Scientist: How does a binder grip a greasy patch ringed with charged side chains? That is the problem on this archaeal DUF3860 domain-containing protein, and we start from an 89-residue minibinder.

Target: MRKRWTEERRLQRMHADWIVGYLRTNGPKTTREIIEAMKQNDLPVQAHILSRALRKSPFVTCIDKIIIEGQQQSVWAFDVDDTSENQ

Starting binder: SNEEEKEFRRHLKNFISALEKLLDALEDPKASDSKIREAIEDAIEEVDKIESDYLFAMIRAMLKAYKEGIDRKEVKKFVKNAIKALKNQ

Co-folded model of the target and the binder:
Amino acid sequence: MRKRWTEERRLQRMHADWIVGYLRTNGPKTTREIIEAMKQNDLPVQAHILSRALRKSPFVTCIDKIIIEGQQQSVWAFDVDDTSENQ
Amino acid sequence: SNEEEKEFRRHLKNFISALEKLLDALEDPKASDSKIREAIEDAIEEVDKIESDYLFAMIRAMLKAYKEGIDRKEVKKFVKNAIKALKNQ
């Protein structure tokens, strides 16, 4: 008997590939910006699903929270360097 | 789960080993970019055998990105973080 979640895994991989490429190329982005960019590339995702995926990833971190049109948005960036300022 | 858990642990062990070999190559100042790329490809092959969640998907995506453009300092930091995260599984 096999576990059949390969379709969810494939969607997760498509989202991960896209998010990694997007953030590496464009630098830090808000959740709203990521959702809109994914929609334009035929990868629609709900905000709470995207936020959970980003929060679970140890390589992406929320570096800021800002207000846009009266709504708080998290700003996501890669965490490839810890907080090294001078070293 | 017996057989599924054993299979997952075997693939995870092999994947961690592939990442450790990649780290060894990254720490070798004589290693070529071709050797680093080969080690990245080996790691991708191993993670493709794992049917699991967002952590593995994100690590796989980063390995694919680094295969396209190798920044040794950045890859080394990523690989160290990945090994640490995986050993806490």

Colleague: All structures and outcomes here are computed predictions, with nothing measured in an assay. The binder's third helix lies across the target's A16, V20 and F59, with its fourth helix alongside. Charges such as the target's R13, D17 and R24 line the rim.

Scientist: What about changing the binder's S to M at position 52 and R to Y at position 60?

Colleague: S52, in a loop, grazes the target's W5, R9 and Q12, while R60 rests against the like-charged R13. The pair is predicted to weaken binding. No reliable pose emerges, so neither change can be singled out.

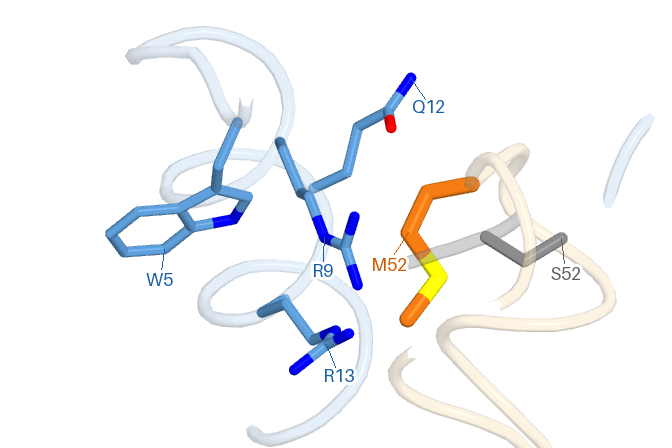
S to M at position 52 near the target's W5, R9, Q12 and R13, with the old side chain gray, the new orange and target residues blue. In every panel, a dashed line is a polar contact in that particular model; the discussion ignores those that don't recur across predictions.

Scientist: And E to D at position 68?

Colleague: E68 ends the third helix without steady target contact. Predicted binding is essentially unchanged. The shorter acid makes no steady contact either, and we keep the starting design.

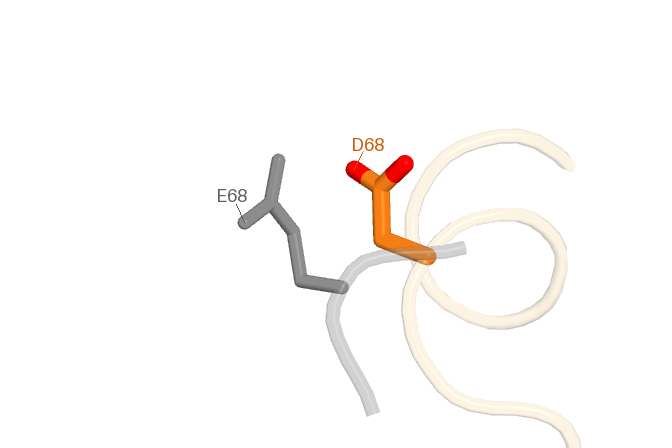
E to D at position 68, with no target residue close enough to draw.

Scientist: E to G at position 51?

Colleague: This loop glutamate leans on the target's W5 and R9. The change is predicted to strengthen binding, giving the best design so far. Glycine only brushes R9, but the binder's S52 now meets E8, D53 makes a backbone hydrogen bond to Q12, and L55 reaches K56. Contacts from M58 to the target's V20 and from A65 to R24 disappear. Glycine's flexibility may let the loop settle differently.

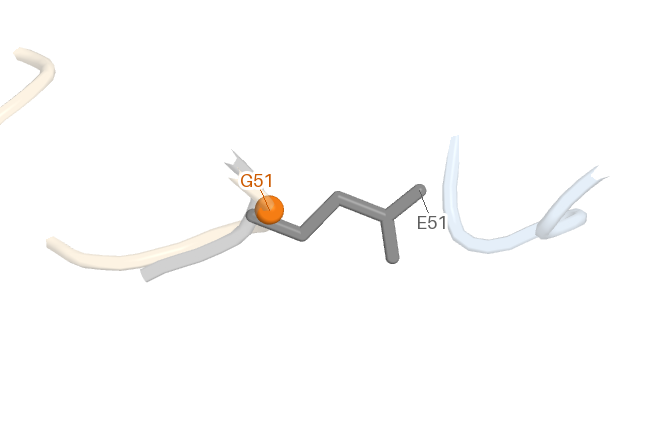
E to G at position 51, with the old binder laid onto the new pose and no target residue close enough to draw.

Scientist: Building on that, S to E at position 52?

Colleague: S52 now sits against the target's E8 and R9. Glutamate here is predicted to weaken binding. It gains hydrogen bonds to W5 and Q12 but brings negative charge near E8. Since the methionine design also lost ground, extra bulk may matter as well.

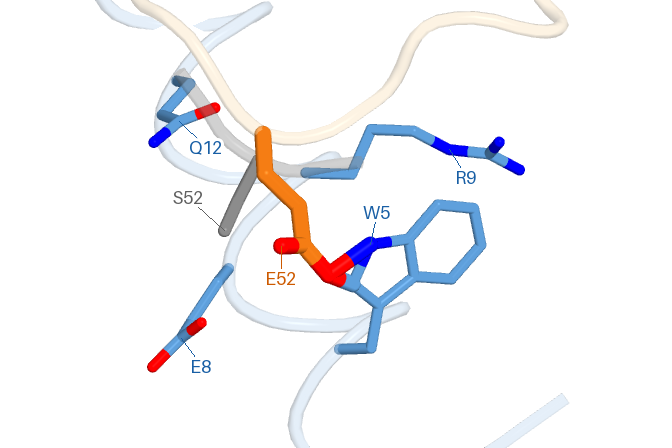
S to E at position 52, beside the target's W5, E8, R9 and Q12.

Scientist: M to I at position 62, with Y to F at position 66?

Colleague: M62 nestles against the target's V20, F59 and F78, while Y66 skims R24 and F78. Together they are predicted to weaken binding. I62 keeps the same partners and F66 reaches the target's F59, but the binder's M58 loses that ring. Perhaps the branched isoleucine or the shifted phenylalanine disturbs the packing.

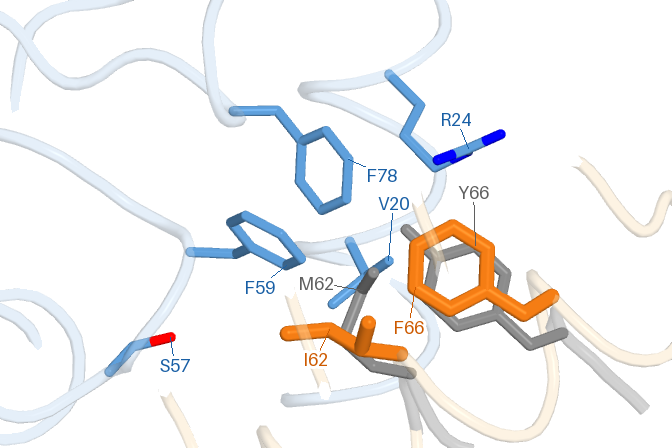
M to I at position 62 and Y to F at position 66, near the target's V20, R24, F59 and F78.

Scientist: M to Q at position 58, plus K to I at position 77?

Colleague: M58 lies on the target's A16, I19 and F59. K77 forms a salt bridge with the target's D79, hydrogen-bonds to V80's backbone and touches D81. This design is predicted to weaken binding sharply, with no dependable pose. Either a polar amide in the greasy patch or the missing charge pair could be responsible.

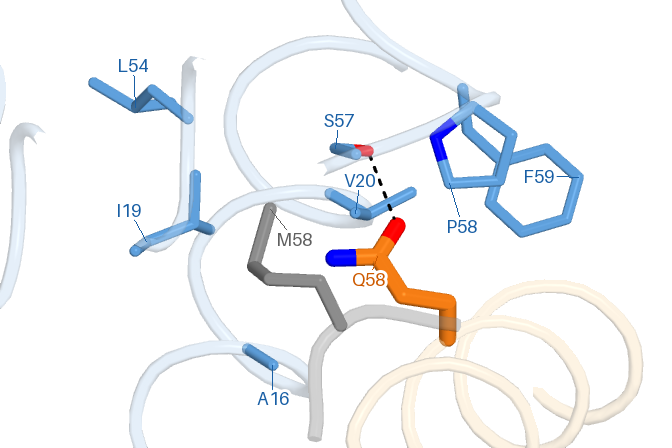
M to Q at position 58, among the target's A16, I19, V20 and F59.

Scientist: How about A to F at position 57 and M to E at position 62?

Colleague: A57 fits against the target's Q12 and R13, and M62 covers the hydrophobic patch. They are predicted to weaken binding greatly. The placement becomes uncertain. A ring may not fit where a methyl did, and burying an acid is usually costly.

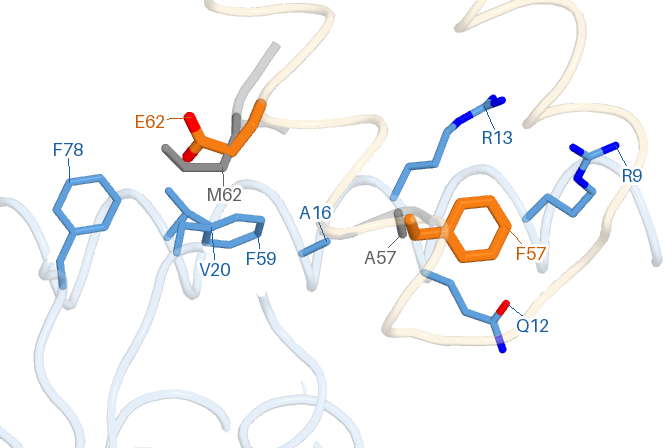
A to F at position 57 and M to E at position 62, near the target's Q12, R13, V20 and F59.

Scientist: D to A at position 53, with F to M at position 78?

Colleague: D53 has its backbone bond to the target's Q12, and the binder's F78 contacts the target's F59. The combination is predicted to weaken binding severely. Alanine could still make a backbone bond, but without a trustworthy pose the cause stays open.

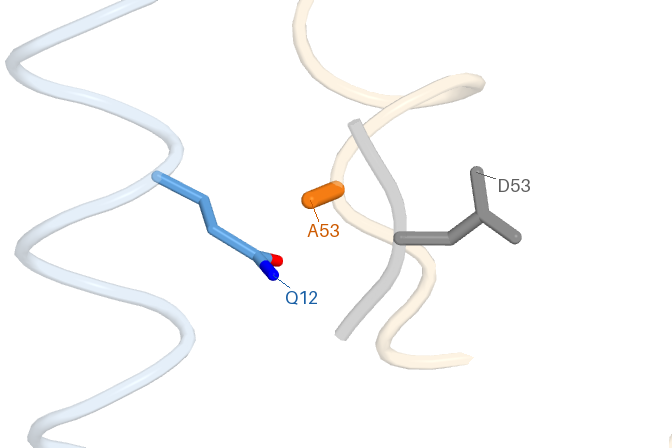
D to A at position 53 near the target's Q12, with the variant laid onto the earlier pose.

Scientist: R to K at position 60 and N to P at position 81?

Colleague: R60 adjoins the target's R13, and N81 lightly touches its P58 and D79. These are predicted to weaken binding substantially, leaving no clear pose. Lysine keeps the charge, whereas proline could break the fourth helix, though neither is tested alone.

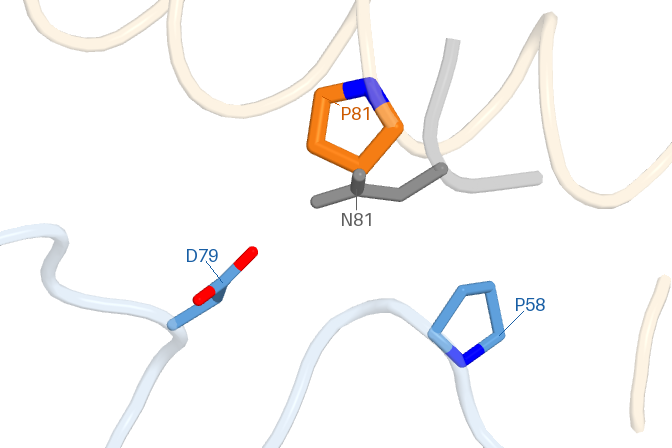
N to P at position 81, near the target's P58 and D79.

Scientist: L to Y at position 55, alongside A to D at position 61?

Colleague: L55 touches the target's K56, and A61 tucks against its A16, D17 and V20. The design is predicted to weaken binding markedly. No convincing pose forms. Aspartate would be crowded beside the negative D17, though the tyrosine may contribute.

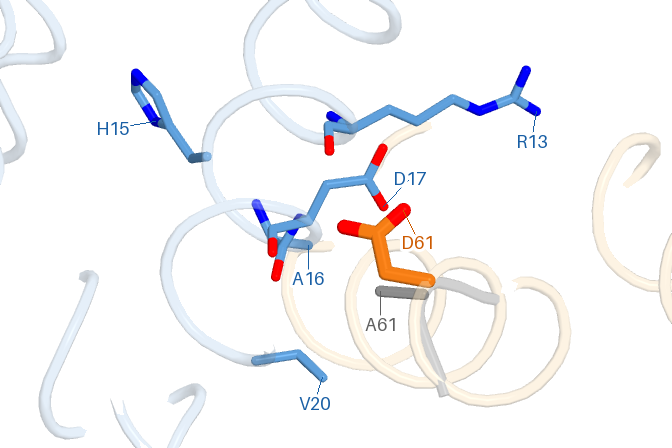
A to D at position 61 near the target's A16, D17 and V20, with the variant laid onto the earlier pose.

Scientist: M to Y at position 62 and Y to W at position 66?

Colleague: M62 spans the target's V20, F59 and F78, with Y66 at the edge near R24. The larger rings are predicted to weaken binding. Y62 keeps both phenylalanines but loses V20, and W66 merely grazes R24. Flexible methionine may follow this surface better.

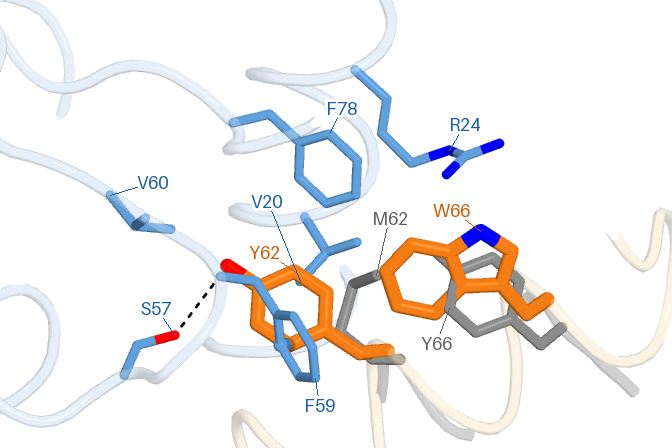
M to Y at position 62 and Y to W at position 66, near the target's V20, R24, F59 and F78.

Scientist: F to L at position 78, by itself?

Colleague: The binder's F78 rests on the target's F59. Leucine is predicted to weaken binding drastically, and the pose becomes unreliable. With these neighbours, the ring may be needed to support the interface.

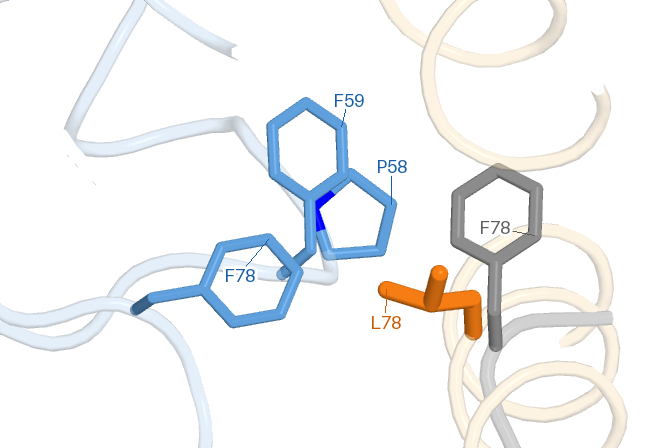
F to L at position 78 near the target's P58, F59 and F78, with the variant laid onto the earlier pose.

Scientist: E to I at position 7, with D to S at position 53?

Colleague: E7, in the first helix, has no steady target contact, and D53 bonds to the target's Q12. This pairing is predicted to weaken binding. I7 stays clear of the target and S53 keeps the backbone bond. The binder's A65 and A85 gain contacts with R24 and P58, while L55 loses K56. The contacts offer no clear explanation.

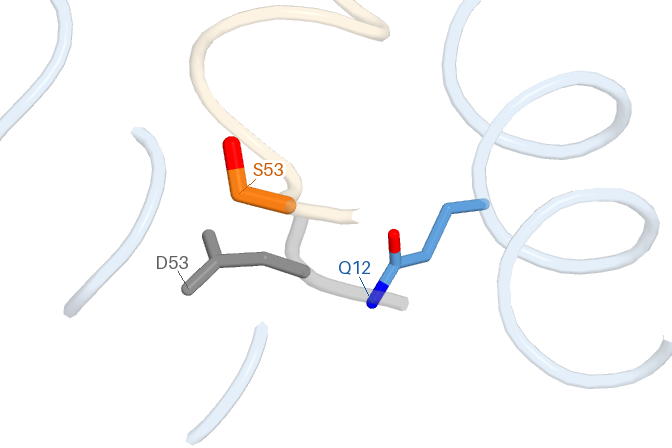
D to S at position 53, beside the target's Q12.

Scientist: S to R at position 52 and R to F at position 60?

Colleague: S52 contacts the target's E8 and R9, and R60 its R13. The two are predicted to weaken binding heavily, with no settled pose. Every larger residue tried at 52 accompanies a loss, suggesting limited room, but the phenylalanine could matter too.

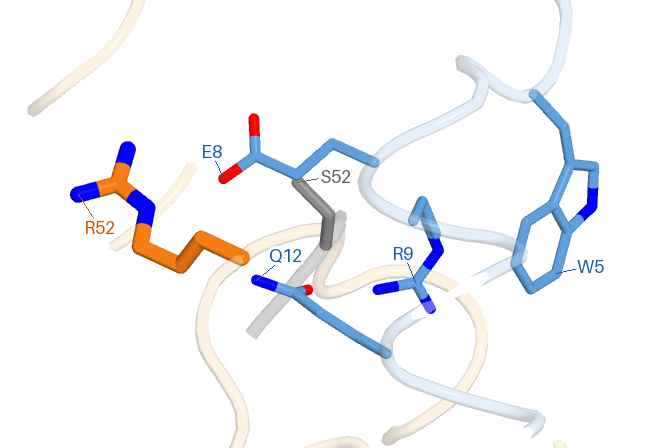
S to R at position 52, near the target's W5, E8, R9 and Q12.

Scientist: R to P at position 60, plus E to L at position 74?

Colleague: R60 lies along the target's R13, and E74 just reaches its R24. This is predicted to weaken binding considerably. No firm pose remains. Proline may kink the main binding helix, and leucine removes a charge complementary to R24.

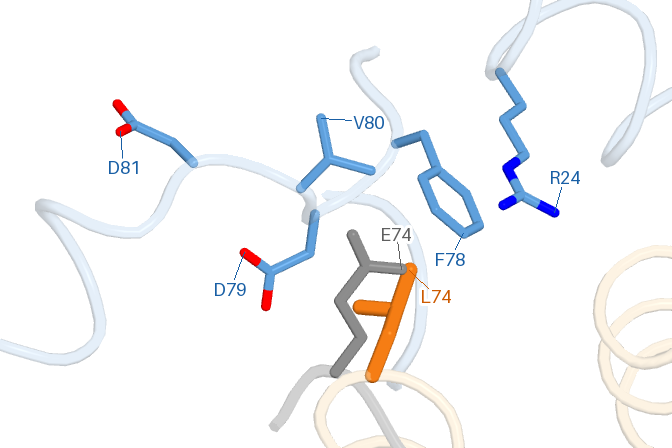
E to L at position 74, near the target's R24, F78, D79 and V80.

Scientist: D to Q at position 53 and K to R at position 77?

Colleague: D53 bonds to the target's Q12, and K77 pairs with its D79. Both together are predicted to weaken binding steeply, leaving the placement doubtful. Arginine keeps the charge but alters its shape. Every design lacking the acid at 53 fares worse, though always with a second change.

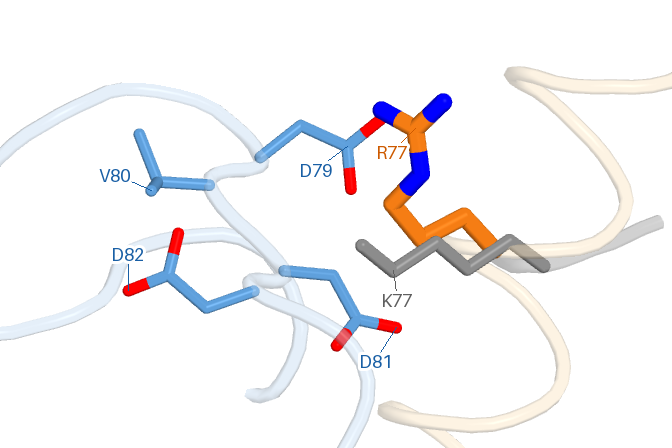
K to R at position 77, beside the target's D79, V80, D81 and D82.

Scientist: L to E at position 55, with F to L at position 78?

Colleague: L55 touches the target's K56, and the binder's F78 meets the target's F59. The pair is predicted to strengthen binding greatly and is carried forward. E55 stays against K56, now with a complementary charge, while L78 contacts both F59 and V80. The binder's M58 regains V20, and A65 and G69 make backbone hydrogen bonds to R24, although M62 loses the target's V20 and F78. Leucine alone was harmful, so glutamate may shift the binder into a position where leucine fits. Glutamate is never tested alone.

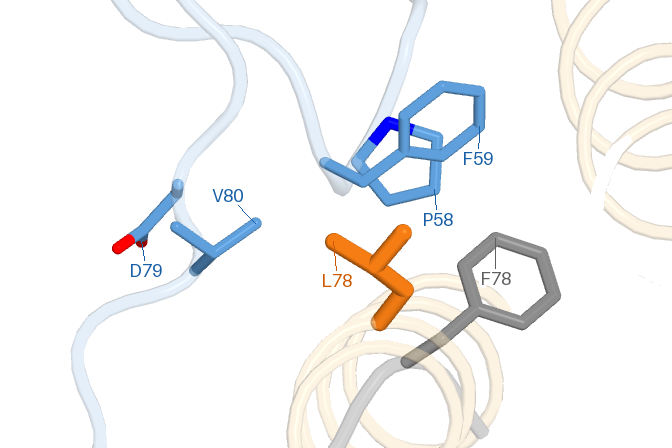
F to L at position 78, near the target's P58, F59, D79 and V80.

Scientist: Which design is best overall?

Colleague: That one, combining E to G at position 51, L to E at position 55 and F to L at position 78. Its modelled interface is confident, and its predicted binding is far stronger than at the start.

Final binder: SNEEEKEFRRHLKNFISALEKLLDALEDPKASDSKIREAIEDAIEEVDKIGSDYEFAMIRAMLKAYKEGIDRKEVKKLVKNAIKALKNQ

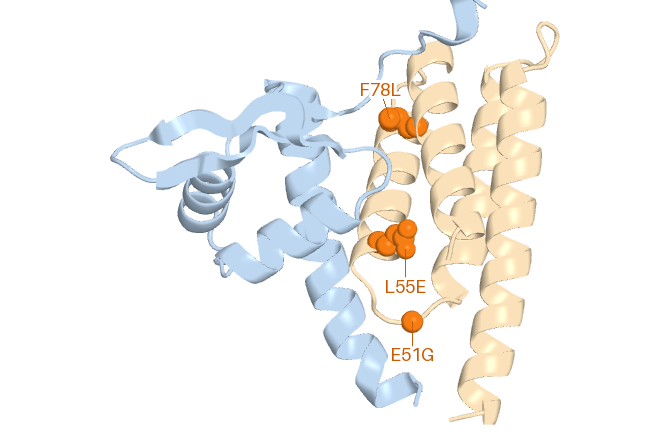
The final complex, with the target pale blue, the binder pale orange and side chains that differ from the start as orange spheres.

Scientist: So what does this target want from a binder?

Colleague: The predictions favor a hydrophobic centre, with binder methionines at 58 and 62 meeting the target's F59 and small alanines at 57 and 61 against its helix. The binder's Y54, never varied, packs by the target's I49 and A53 and hydrogen-bonds to H15. The loop does best with glycine at 51, serine at 52 and aspartate at 53.

Around the rim, the binder's D48, D53 and K64 form salt bridges with the target's R13, K56 and D17, and K77 stays near D79. Leucine at 78 is favored only alongside glutamate at 55. The predictions argue against polar or charged residues in the centre, bulk at 52 or 57, and prolines within the binding helices, though most of that evidence comes from paired changes.